The surface that this binder covers mixes oily side chains with a cluster of arginines. It is built from strands, a short helix and the loops between them, on a GFA family protein from Hyphomicrobiales. The binder is a nanobody, a single antibody domain that reaches its target mainly through three loops: CDR1, CDR2 and CDR3. All structures here are predicted, and the judgments of better or worse binding are computed from them, not measured at the bench.

Target sequence: MSAPHKVSCHCGHIQLEVTAELSEVFECNCSICSRTGFLHWYVPPEAVRLVTERRKLSTYVWRSVTGGQHFCPICGVAVIRTSTQYSPPVSVNARCIEGIDLAALTIHHFDGKNLIP

Starting nanobody sequence: EVQLVESGGGLVQPGGSLRLSCAASGRTSEIHDYAWFRQAPGQEREFVAGIEEFFKIELYADSVRGRFTNSRDNSKNTLYLQMNSLRAEDTAVYYCAASTEGETLYDPPSRDFDYWGQGTLVTVSS

Modelled complex:
Amino acid sequence: MSAPHKVSCHCGHIQLEVTAELSEVFECNCSICSRTGFLHWYVPPEAVRLVTERRKLSTYVWRSVTGGQHFCPICGVAVIRTSTQYSPPVSVNARCIEGIDLAALTIHHFDGKNLIP
Amino acid sequence: EVQLVESGGGLVQPGGSLRLSCAASGRTSEIHDYAWFRQAPGQEREFVAGIEEFFKIELYADSVRGRFTNSRDNSKNTLYLQMNSLRAEDTAVYYCAASTEGETLYDPPSRDFDYWGQGTLVTVSS
């Protein structure tokens, strides 16, 4: 029933479509999330269609993730994060949803600072 | 242009363990997805476990979750399937498969895989 959400970095180099319900997102206060502002929309991997080839993304990995934070190497915007520690193992940065009204979302706050970041 | 060769199959007792290997050669840098499938006599080939290489997404069929583990040796272009707590119903020919393309991040039940190995037989005697 729902149309796909278009997701992109700032410069348009990275583009995705996500077909999943968008009503709840998660904000984490851990060291990386507090610096990036990444707003987690957890989605199943099959809901994400790659418009842009995956190799156009750059990846930052730190000790507590398995896949990493995937970002545009041109404009620096983080678009996807993946980890086996997530369930589902994919989160999309809701700030990158084209036309998003962040005020309309239910934002849940994690205390990730007291977990291994 | 990608070749896959499975090994590690054999005869094992129920409750035992085996580790399957899938050696990949050729243009392996283009592989996005690996998967293990299995086929028992008289049954259709079924998905067992998979990994998407770029995003490091791992998936498992419900029947093997908690017992089987994917792993990868990046320096050797080899995918492993560690199979623990084996049961008679795990008896099958196991196939390694790989794909260089995909519309989604990973959807192994519906994905067409481009490359397949020859298979390796796993027999769990009751």
């Amino acid at each position: 029933m729902s149309a796909p959400h278009k997701v992109s970095c700032h410069c348009g180099h990275i583009q995705l479509e996500v077909t999943a319900e968008l009503s709840e997102v998660f904000e984490c206060n851990c060291s990386i999330c507090s610096r990036t502002g990444f707003l987690h929309w957890y989605v199943p991997p099959e809901a994400v269609r790659l418009v842009t080839e995956r190799r156009k993304l750059s990846t930052y990995v730190w000790r507590s993730v398995t896949g990493g934070q995937h970002f545009c190497p041109i404009c620096g915007v983080a678009v996807i994060r993946t980890s086996t520690q997530y369930s589902p193992p994919v989160s999309v940065n809701a700030r990158c949803i084209e036309g998003i009204d962040l005020a309309a979302l239910t934002i849940h706050h994690f205390d990730g600072k007291n977990l291994i970041p | 242009e990608v070749q896959l060769v499975e090994s590690g199959g054999g005869l094992v007792q129920p409750g035992g363990s085996l580790r399957l290997s899938c050696a990949a050669s050729g243009r392996t840098s283009e592989i996005h997805d690996y998967a293990w499938f299995r086929q028992a006599p008289g049954q259709e080939r079924e998905f067992v476990a998979g990994i998407e290489e770029f995003f490091k997404i791992e998936l498992y069929a419900d029947s093997v979750r908690g017992r089987f583990t994917n792993s990868r040796d990046n320096s050797k272009n080899t995918l492993y399937l560690q199979m623990n707590s084996l049961r008679a119903e795990d008896t099958a020919v196991y196939y390694c498969a790989a794909s260089t393309e995909g519309e989604t991040l990973y959807d192994p039940p519906s994905r067409d895989f481009d490359y397949w190995g020859q298979g390796t037989l796993v027999t769990v005697s009751s």

Numbering simply counts along each chain, so it differs from the usual antibody schemes. In the starting model, CDR2 does much of the oily work: binder Phe55 sits among target Leu50, Leu57, His70 and Ile80, with Phe54 beside it against target Arg54, Arg55 and Leu57. CDR3 runs along the target strand Val48 to Leu50, and binder Glu52 forms a salt bridge with target Arg54. This design is the first reference; each round changes the current reference, and a change is kept only if the prediction improves.

The first round combines three substitutions: glutamate 30 to aspartate in CDR1, and phenylalanine 54 to methionine and glutamate 58 to threonine in CDR2. Glu30 has no steady target contact, Phe54 packs against target Arg54, Arg55 and Leu57, and Glu58 rests on target Thr84. The modelled interface deteriorates sharply, and the reference stays. The model no longer settles on a believable placement, so there are no new contacts to read. Losing the flat aromatic ring at 54 may contribute, but the three changes cannot be separated.

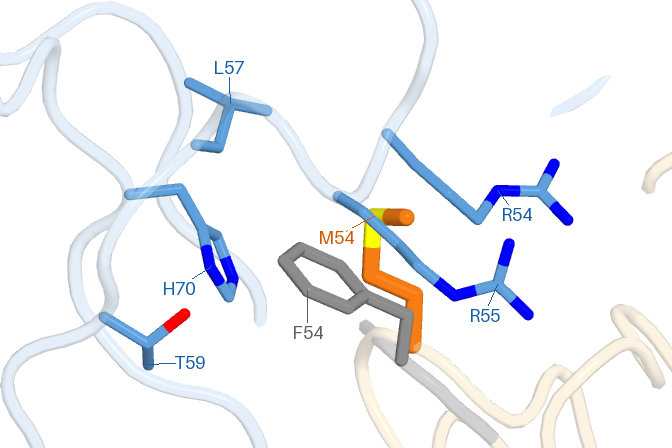
Close-up of phenylalanine 54 to methionine, laid onto the earlier design's pose, with the old side chain gray, the new one orange and target Arg54, Arg55, Leu57, Thr59 and His70 blue. Dashes in these pictures mark polar contacts in a single prediction; the text goes by what most predictions agree on, which may be fewer bonds.

The next round takes isoleucine 31 to valine in CDR1, phenylalanine 55 to proline in CDR2 and threonine 104 to isoleucine in CDR3. Ile31 only grazes target Arg55. Phe55 packs on target Leu50, Arg54, Leu57, His70, Ile80 and Thr82, and its backbone hydrogen-bonds to Thr82. Thr104 packs on target Glu46 and Val48. The set is expected to reduce affinity greatly, so the reference is unchanged. Again no reliable pose emerges. Proline removes the large ring from the oily pocket, a plausible cause, though not an isolated one.

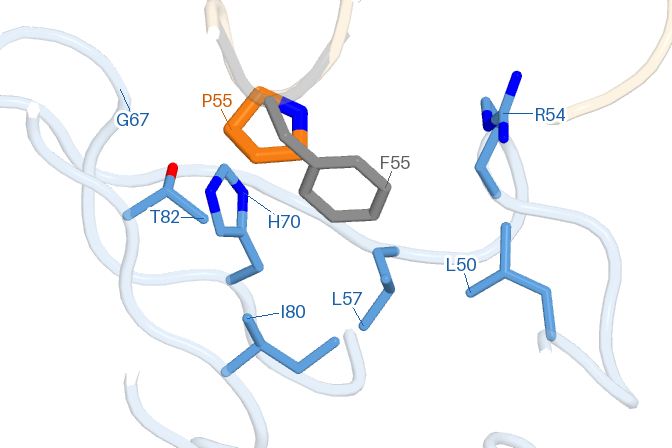
Close-up of phenylalanine 55 to proline, laid onto the earlier design's pose, with target Leu50, Arg54, Leu57, Gly67, His70, Ile80 and Thr82.

Now come histidine 32 to aspartate in CDR1, lysine 56 to arginine in CDR2 and proline 108 to lysine in CDR3. His32 packs on and hydrogen-bonds to target Arg54, Lys56 packs on target Thr66 and Gly67, and Pro108 has no steady contact. The modelled interaction gets stronger, and this triple variant becomes the reference. Asp32 forms salt bridges with target Arg54 and Arg55, Arg56 keeps the contacts of the lysine, and Lys108 still touches nothing steadily. A negative charge facing two arginines probably helps, although the gain belongs to the set.

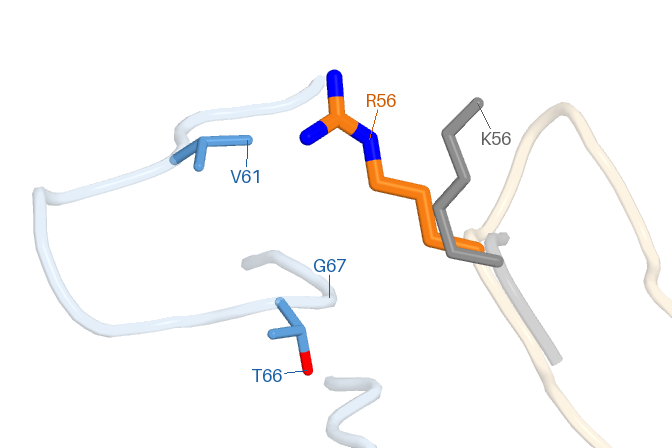
Close-up of lysine 56 to arginine, with target Val61, Thr66 and Gly67.

Two CDR3 substitutions follow: glycine 102 to threonine and threonine 104 to tyrosine. Gly102 just brushes target Arg54, while Thr104 packs on target Glu46 and Val48 and hydrogen-bonds to Arg54 through its backbone. The modelled interface improves, and both changes are carried forward. Thr102 now hydrogen-bonds to target Arg54 through backbone and side chain, and Tyr104 packs on target Val48 and Arg49 while keeping its backbone bond. Nearby, binder Glu103 gains a salt bridge with Arg49. The larger, polar side chains likely offer this strand more to hold, but the two effects are not separated.

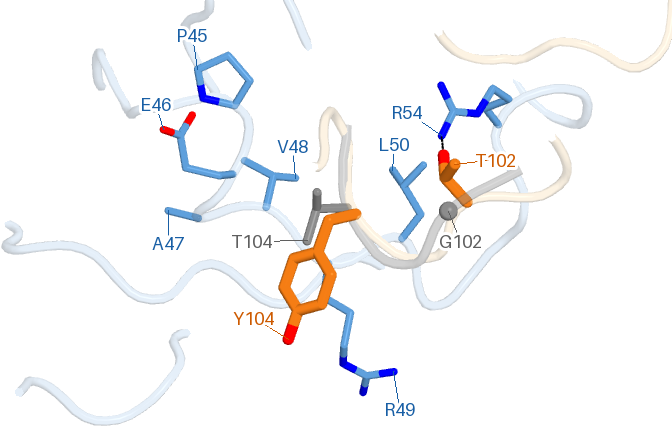
Close-up of threonine 104 to tyrosine and glycine 102 to threonine, with target Pro45, Glu46, Ala47, Val48, Arg49, Leu50 and Arg54.

The reference next receives glutamate 52 to tryptophan in CDR2 and tyrosine 104 to leucine in CDR3. Glu52 packs on target Arg54 and forms a salt bridge with it; Tyr104 has the contacts just described. Together they are expected to reduce affinity by a wide margin, and the reference holds. The predicted pose is lost. Tryptophan cannot supply the negative charge that glutamate offers Arg54, which may be part of the problem.

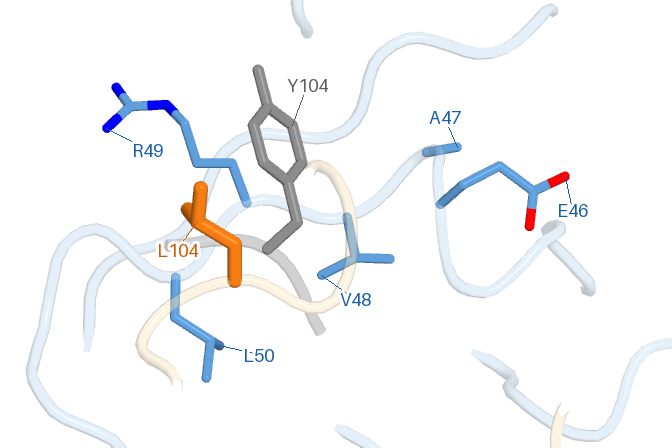
Close-up of tyrosine 104 to leucine, with target Glu46, Ala47, Val48, Arg49 and Leu50.

In the following round, phenylalanine 55 goes to serine and isoleucine 57 to leucine, both in CDR2, with lysine 108 to isoleucine in CDR3. Phe55 still fills the oily pocket, Ile57 packs on target Thr82, Pro89 and Val90, and Lys108 merely skims target Glu46. The modelled interface deteriorates severely, so nothing is kept. No dependable pose remains. Serine is small and polar where a large ring had been buried, a likely contributor among the three.

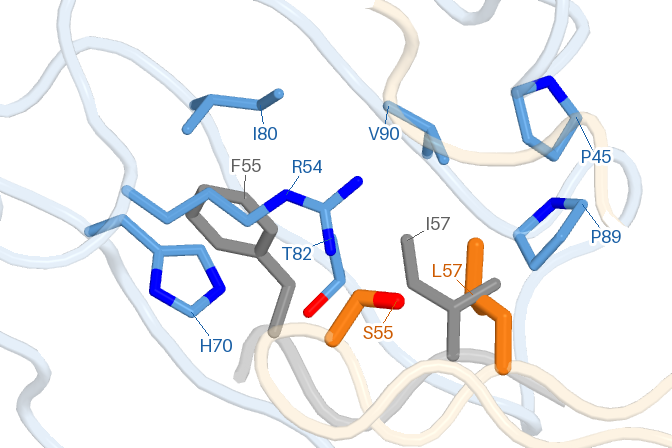
Close-up of phenylalanine 55 to serine and isoleucine 57 to leucine, with target Pro45, Arg54, His70, Ile80, Thr82, Pro89 and Val90.

Another pair is aspartate 32 to glycine in CDR1 and leucine 59 to phenylalanine at the end of CDR2. Asp32 holds its salt bridges to target Arg54 and Arg55, and Leu59 packs on target Pro45 and Pro89. The modelled interaction gets plainly weaker, and the reference remains. Gly32 has no steady contact, and Phe59 keeps Pro45 but loses Pro89. Binder Glu101 moves in to form a salt bridge with Arg55, yet this apparently does not make up for what is lost.

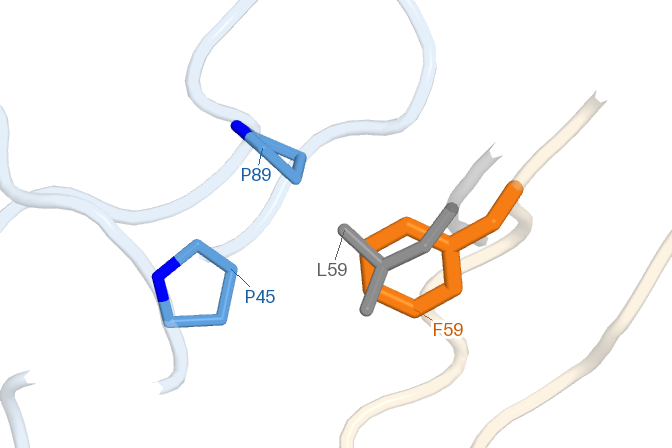
Close-up of leucine 59 to phenylalanine, with target Pro45 and Pro89.

Two neighbors in CDR2 change next: isoleucine 57 to valine and glutamate 58 to isoleucine. Ile57 packs on target Thr82, Pro89 and Val90, and Glu58 on target Thr84. The pair is expected to enhance affinity, and it joins the reference. Val57 and Ile58 keep the same partners as their predecessors, and binder Leu105 even loses its packing on target Leu50. The contacts therefore do not explain the gain.

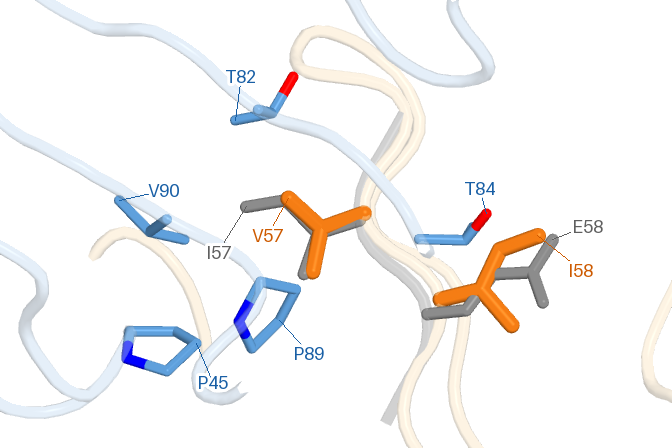
Close-up of isoleucine 57 to valine and glutamate 58 to isoleucine, with target Pro45, Thr82, Thr84, Pro89 and Val90.

CDR2 is tested again with phenylalanine 54 to arginine and arginine 56 to aspartate. Phe54 packs on target Arg54, Arg55 and Leu57; Arg56 packs on target Val61 and Gly67 and hydrogen-bonds to the Gly67 backbone. The modelled interface becomes far weaker, and the reference stands. Arg54 of the binder still packs on the target's own Arg54 and bonds to the Leu57 backbone, while Asp56 keeps only packing on Thr66. Bringing a positive charge up to an arginine cluster is a likely penalty.

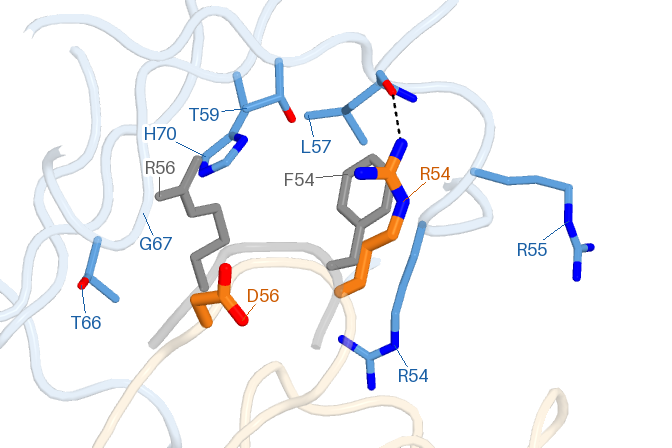
Close-up of phenylalanine 54 to arginine and arginine 56 to aspartate, with target Arg54, Arg55, Leu57, Thr59, Thr66, Gly67 and His70.

Arginine 56 to aspartate returns, this time with aspartate 107 to histidine in CDR3. Arg56 has the contacts just given, and Asp107 has no steady one. The modelled interaction weakens clearly, and the reference is retained. Asp56 only grazes target Thr66, Gly67 and Thr84, and His107 touches nothing steadily. The loss of the arginine's hold on Gly67 is thus the likelier cause.

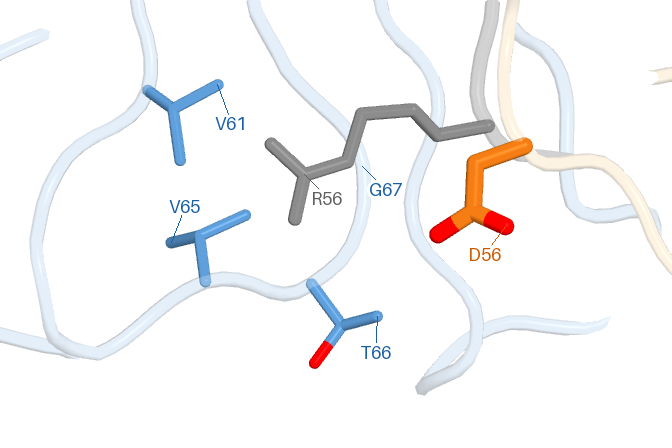
Close-up of arginine 56 to aspartate, with target Val61, Val65, Thr66 and Gly67.

The next substitutions are aspartate 32 to tryptophan in CDR1 and phenylalanine 55 to glutamine in CDR2. Asp32 bridges target Arg54 and Arg55; Phe55 fills the pocket, its backbone bonded to target His70 and Thr82. A large drop in affinity is expected, and the reference is kept. The model finds no trustworthy pose. Both the charge at 32 and the oily ring at 55 are gone, and either could matter.

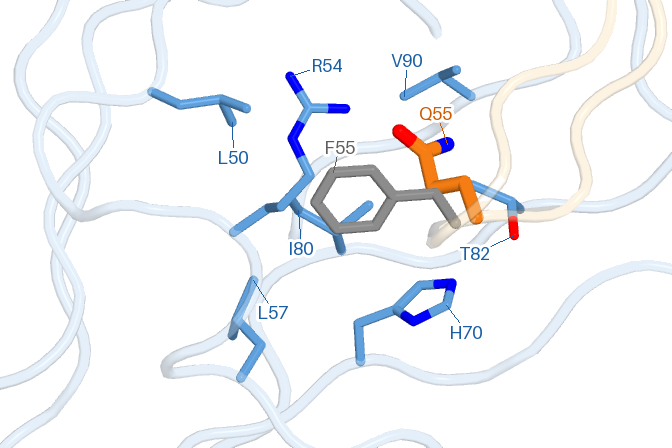
Close-up of phenylalanine 55 to glutamine, laid onto the earlier design's pose, with target Leu50, Arg54, Leu57, His70, Ile80, Thr82 and Val90.

Three CDR3 positions then change: serine 99 to isoleucine, tyrosine 106 to phenylalanine and phenylalanine 113 to tyrosine. Ser99 and Phe113 have no steady contact, and Tyr106 lightly touches target Pro45 and Glu46. The modelled interface is essentially unchanged, so the reference stays. Phe106 packs on Pro45, but the side-chain bond from Thr102 to target Arg54 disappears; the gain and loss may roughly cancel.

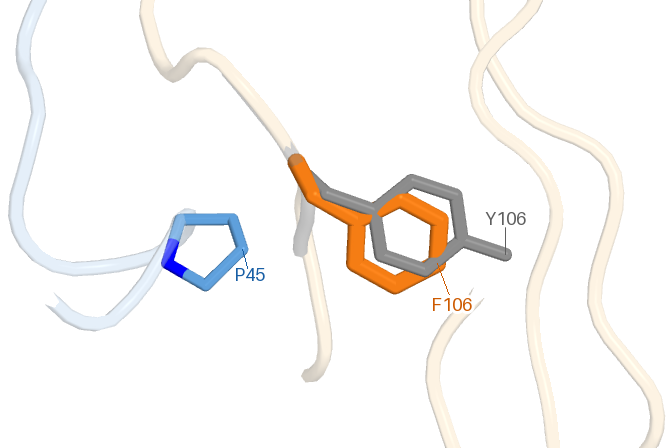
Close-up of tyrosine 106 to phenylalanine, with target Pro45.

This round joins aspartate 32 to serine in CDR1 with glutamate 103 to glutamine and tyrosine 106 to histidine in CDR3. Asp32 bridges Arg54 and Arg55, Glu103 forms a salt bridge with target Arg49 and a backbone pair with Leu50, and Tyr106 makes only slight contact. The modelled interaction gets much weaker, and the reference does not move. Ser32 barely reaches Arg54, Gln103 keeps a hydrogen bond to Arg49 without the salt bridge, and His106 changes little. Two negative charges facing arginines are lost, a probable reason for the drop.

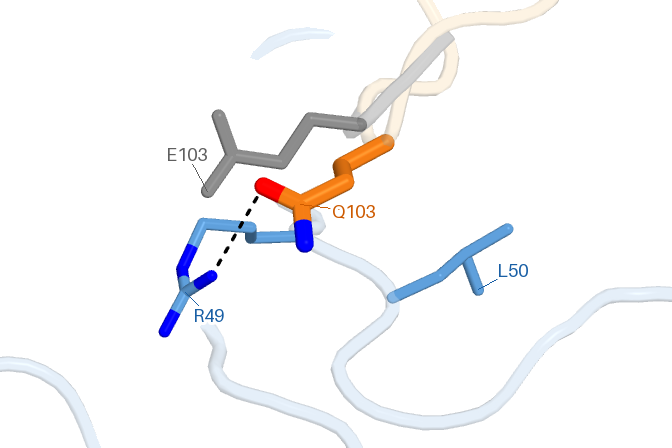
Close-up of glutamate 103 to glutamine, with target Arg49 and Leu50.

Aspartate 33 to glutamine in CDR1 is paired with lysine 108 to histidine in CDR3. Asp33 brushes target Arg54, and Lys108 brushes target Glu46. Predicted affinity stays about level, and the reference is not replaced. Gln33 has no steady contact, while His108 packs on and hydrogen-bonds to Glu46. A new contact at the rim evidently need not bring a predicted gain.

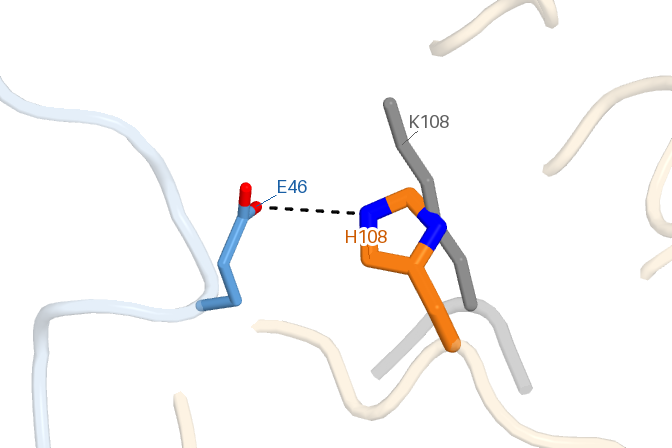
Close-up of lysine 108 to histidine, with target Glu46.

Phenylalanine 54 to tryptophan in CDR2 comes with glutamate 103 to threonine in CDR3. Phe54 packs on target Arg54, Arg55 and Leu57, and Glu103 bridges Arg49. The modelled interface deteriorates drastically, and the reference is again kept. No convincing pose survives. Threonine carries no charge to offer Arg49, and the bulkier tryptophan may fit poorly; the pair leaves both possibilities open.

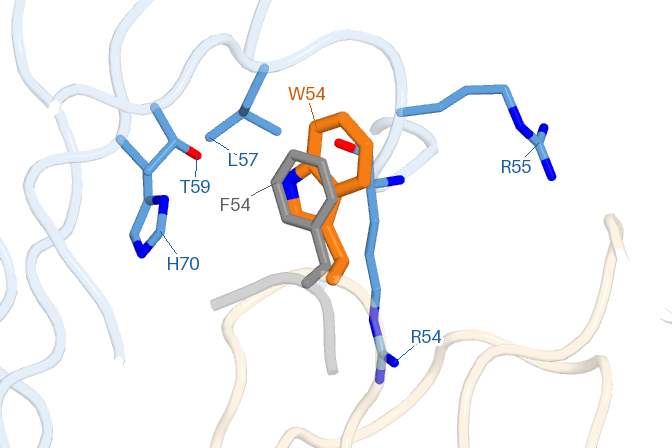
Close-up of phenylalanine 54 to tryptophan, with target Arg54, Arg55, Leu57, Thr59 and His70.

The best design overall is therefore the reference set when valine 57 and isoleucine 58 came in. It also carries Asp32, Arg56, Thr102, Tyr104 and Lys108, and its predicted binding is far better than that of the start.

Final nanobody sequence: EVQLVESGGGLVQPGGSLRLSCAASGRTSEIDDYAWFRQAPGQEREFVAGIEEFFRVILYADSVRGRFTNSRDNSKNTLYLQMNSLRAEDTAVYYCAASTETEYLYDKPSRDFDYWGQGTLVTVSS

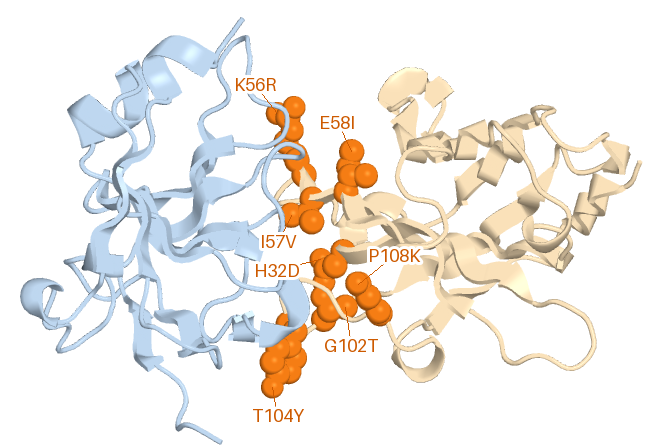
The whole final complex, target pale blue and binder pale orange, with the side chains that differ from the start shown as orange spheres.

What does this target want from a binder? The predictions favor negative charge facing its arginines: aspartate at 32 and glutamate at 52 toward Arg54, and glutamate at 103 toward Arg49. They favor phenylalanine at both 54 and 55; every replacement tried there falls in a round with a large predicted loss, always alongside other changes. At 56 they favor a positive side chain, and aspartate does worse in both of its rounds. Valine at 57, isoleucine at 58, and threonine at 102 with tyrosine at 104 arrive in improving pairs, so their separate shares are unknown. Leucine at 59 looks preferable to phenylalanine, though that test also removed Asp32. Positions 33, 99, 106, 108 and 113 each accept at least one change with little predicted effect. What the predictions advise against is stripping the acids that face arginines, putting small or polar groups in the Phe55 pocket, and adding positive charge at 54.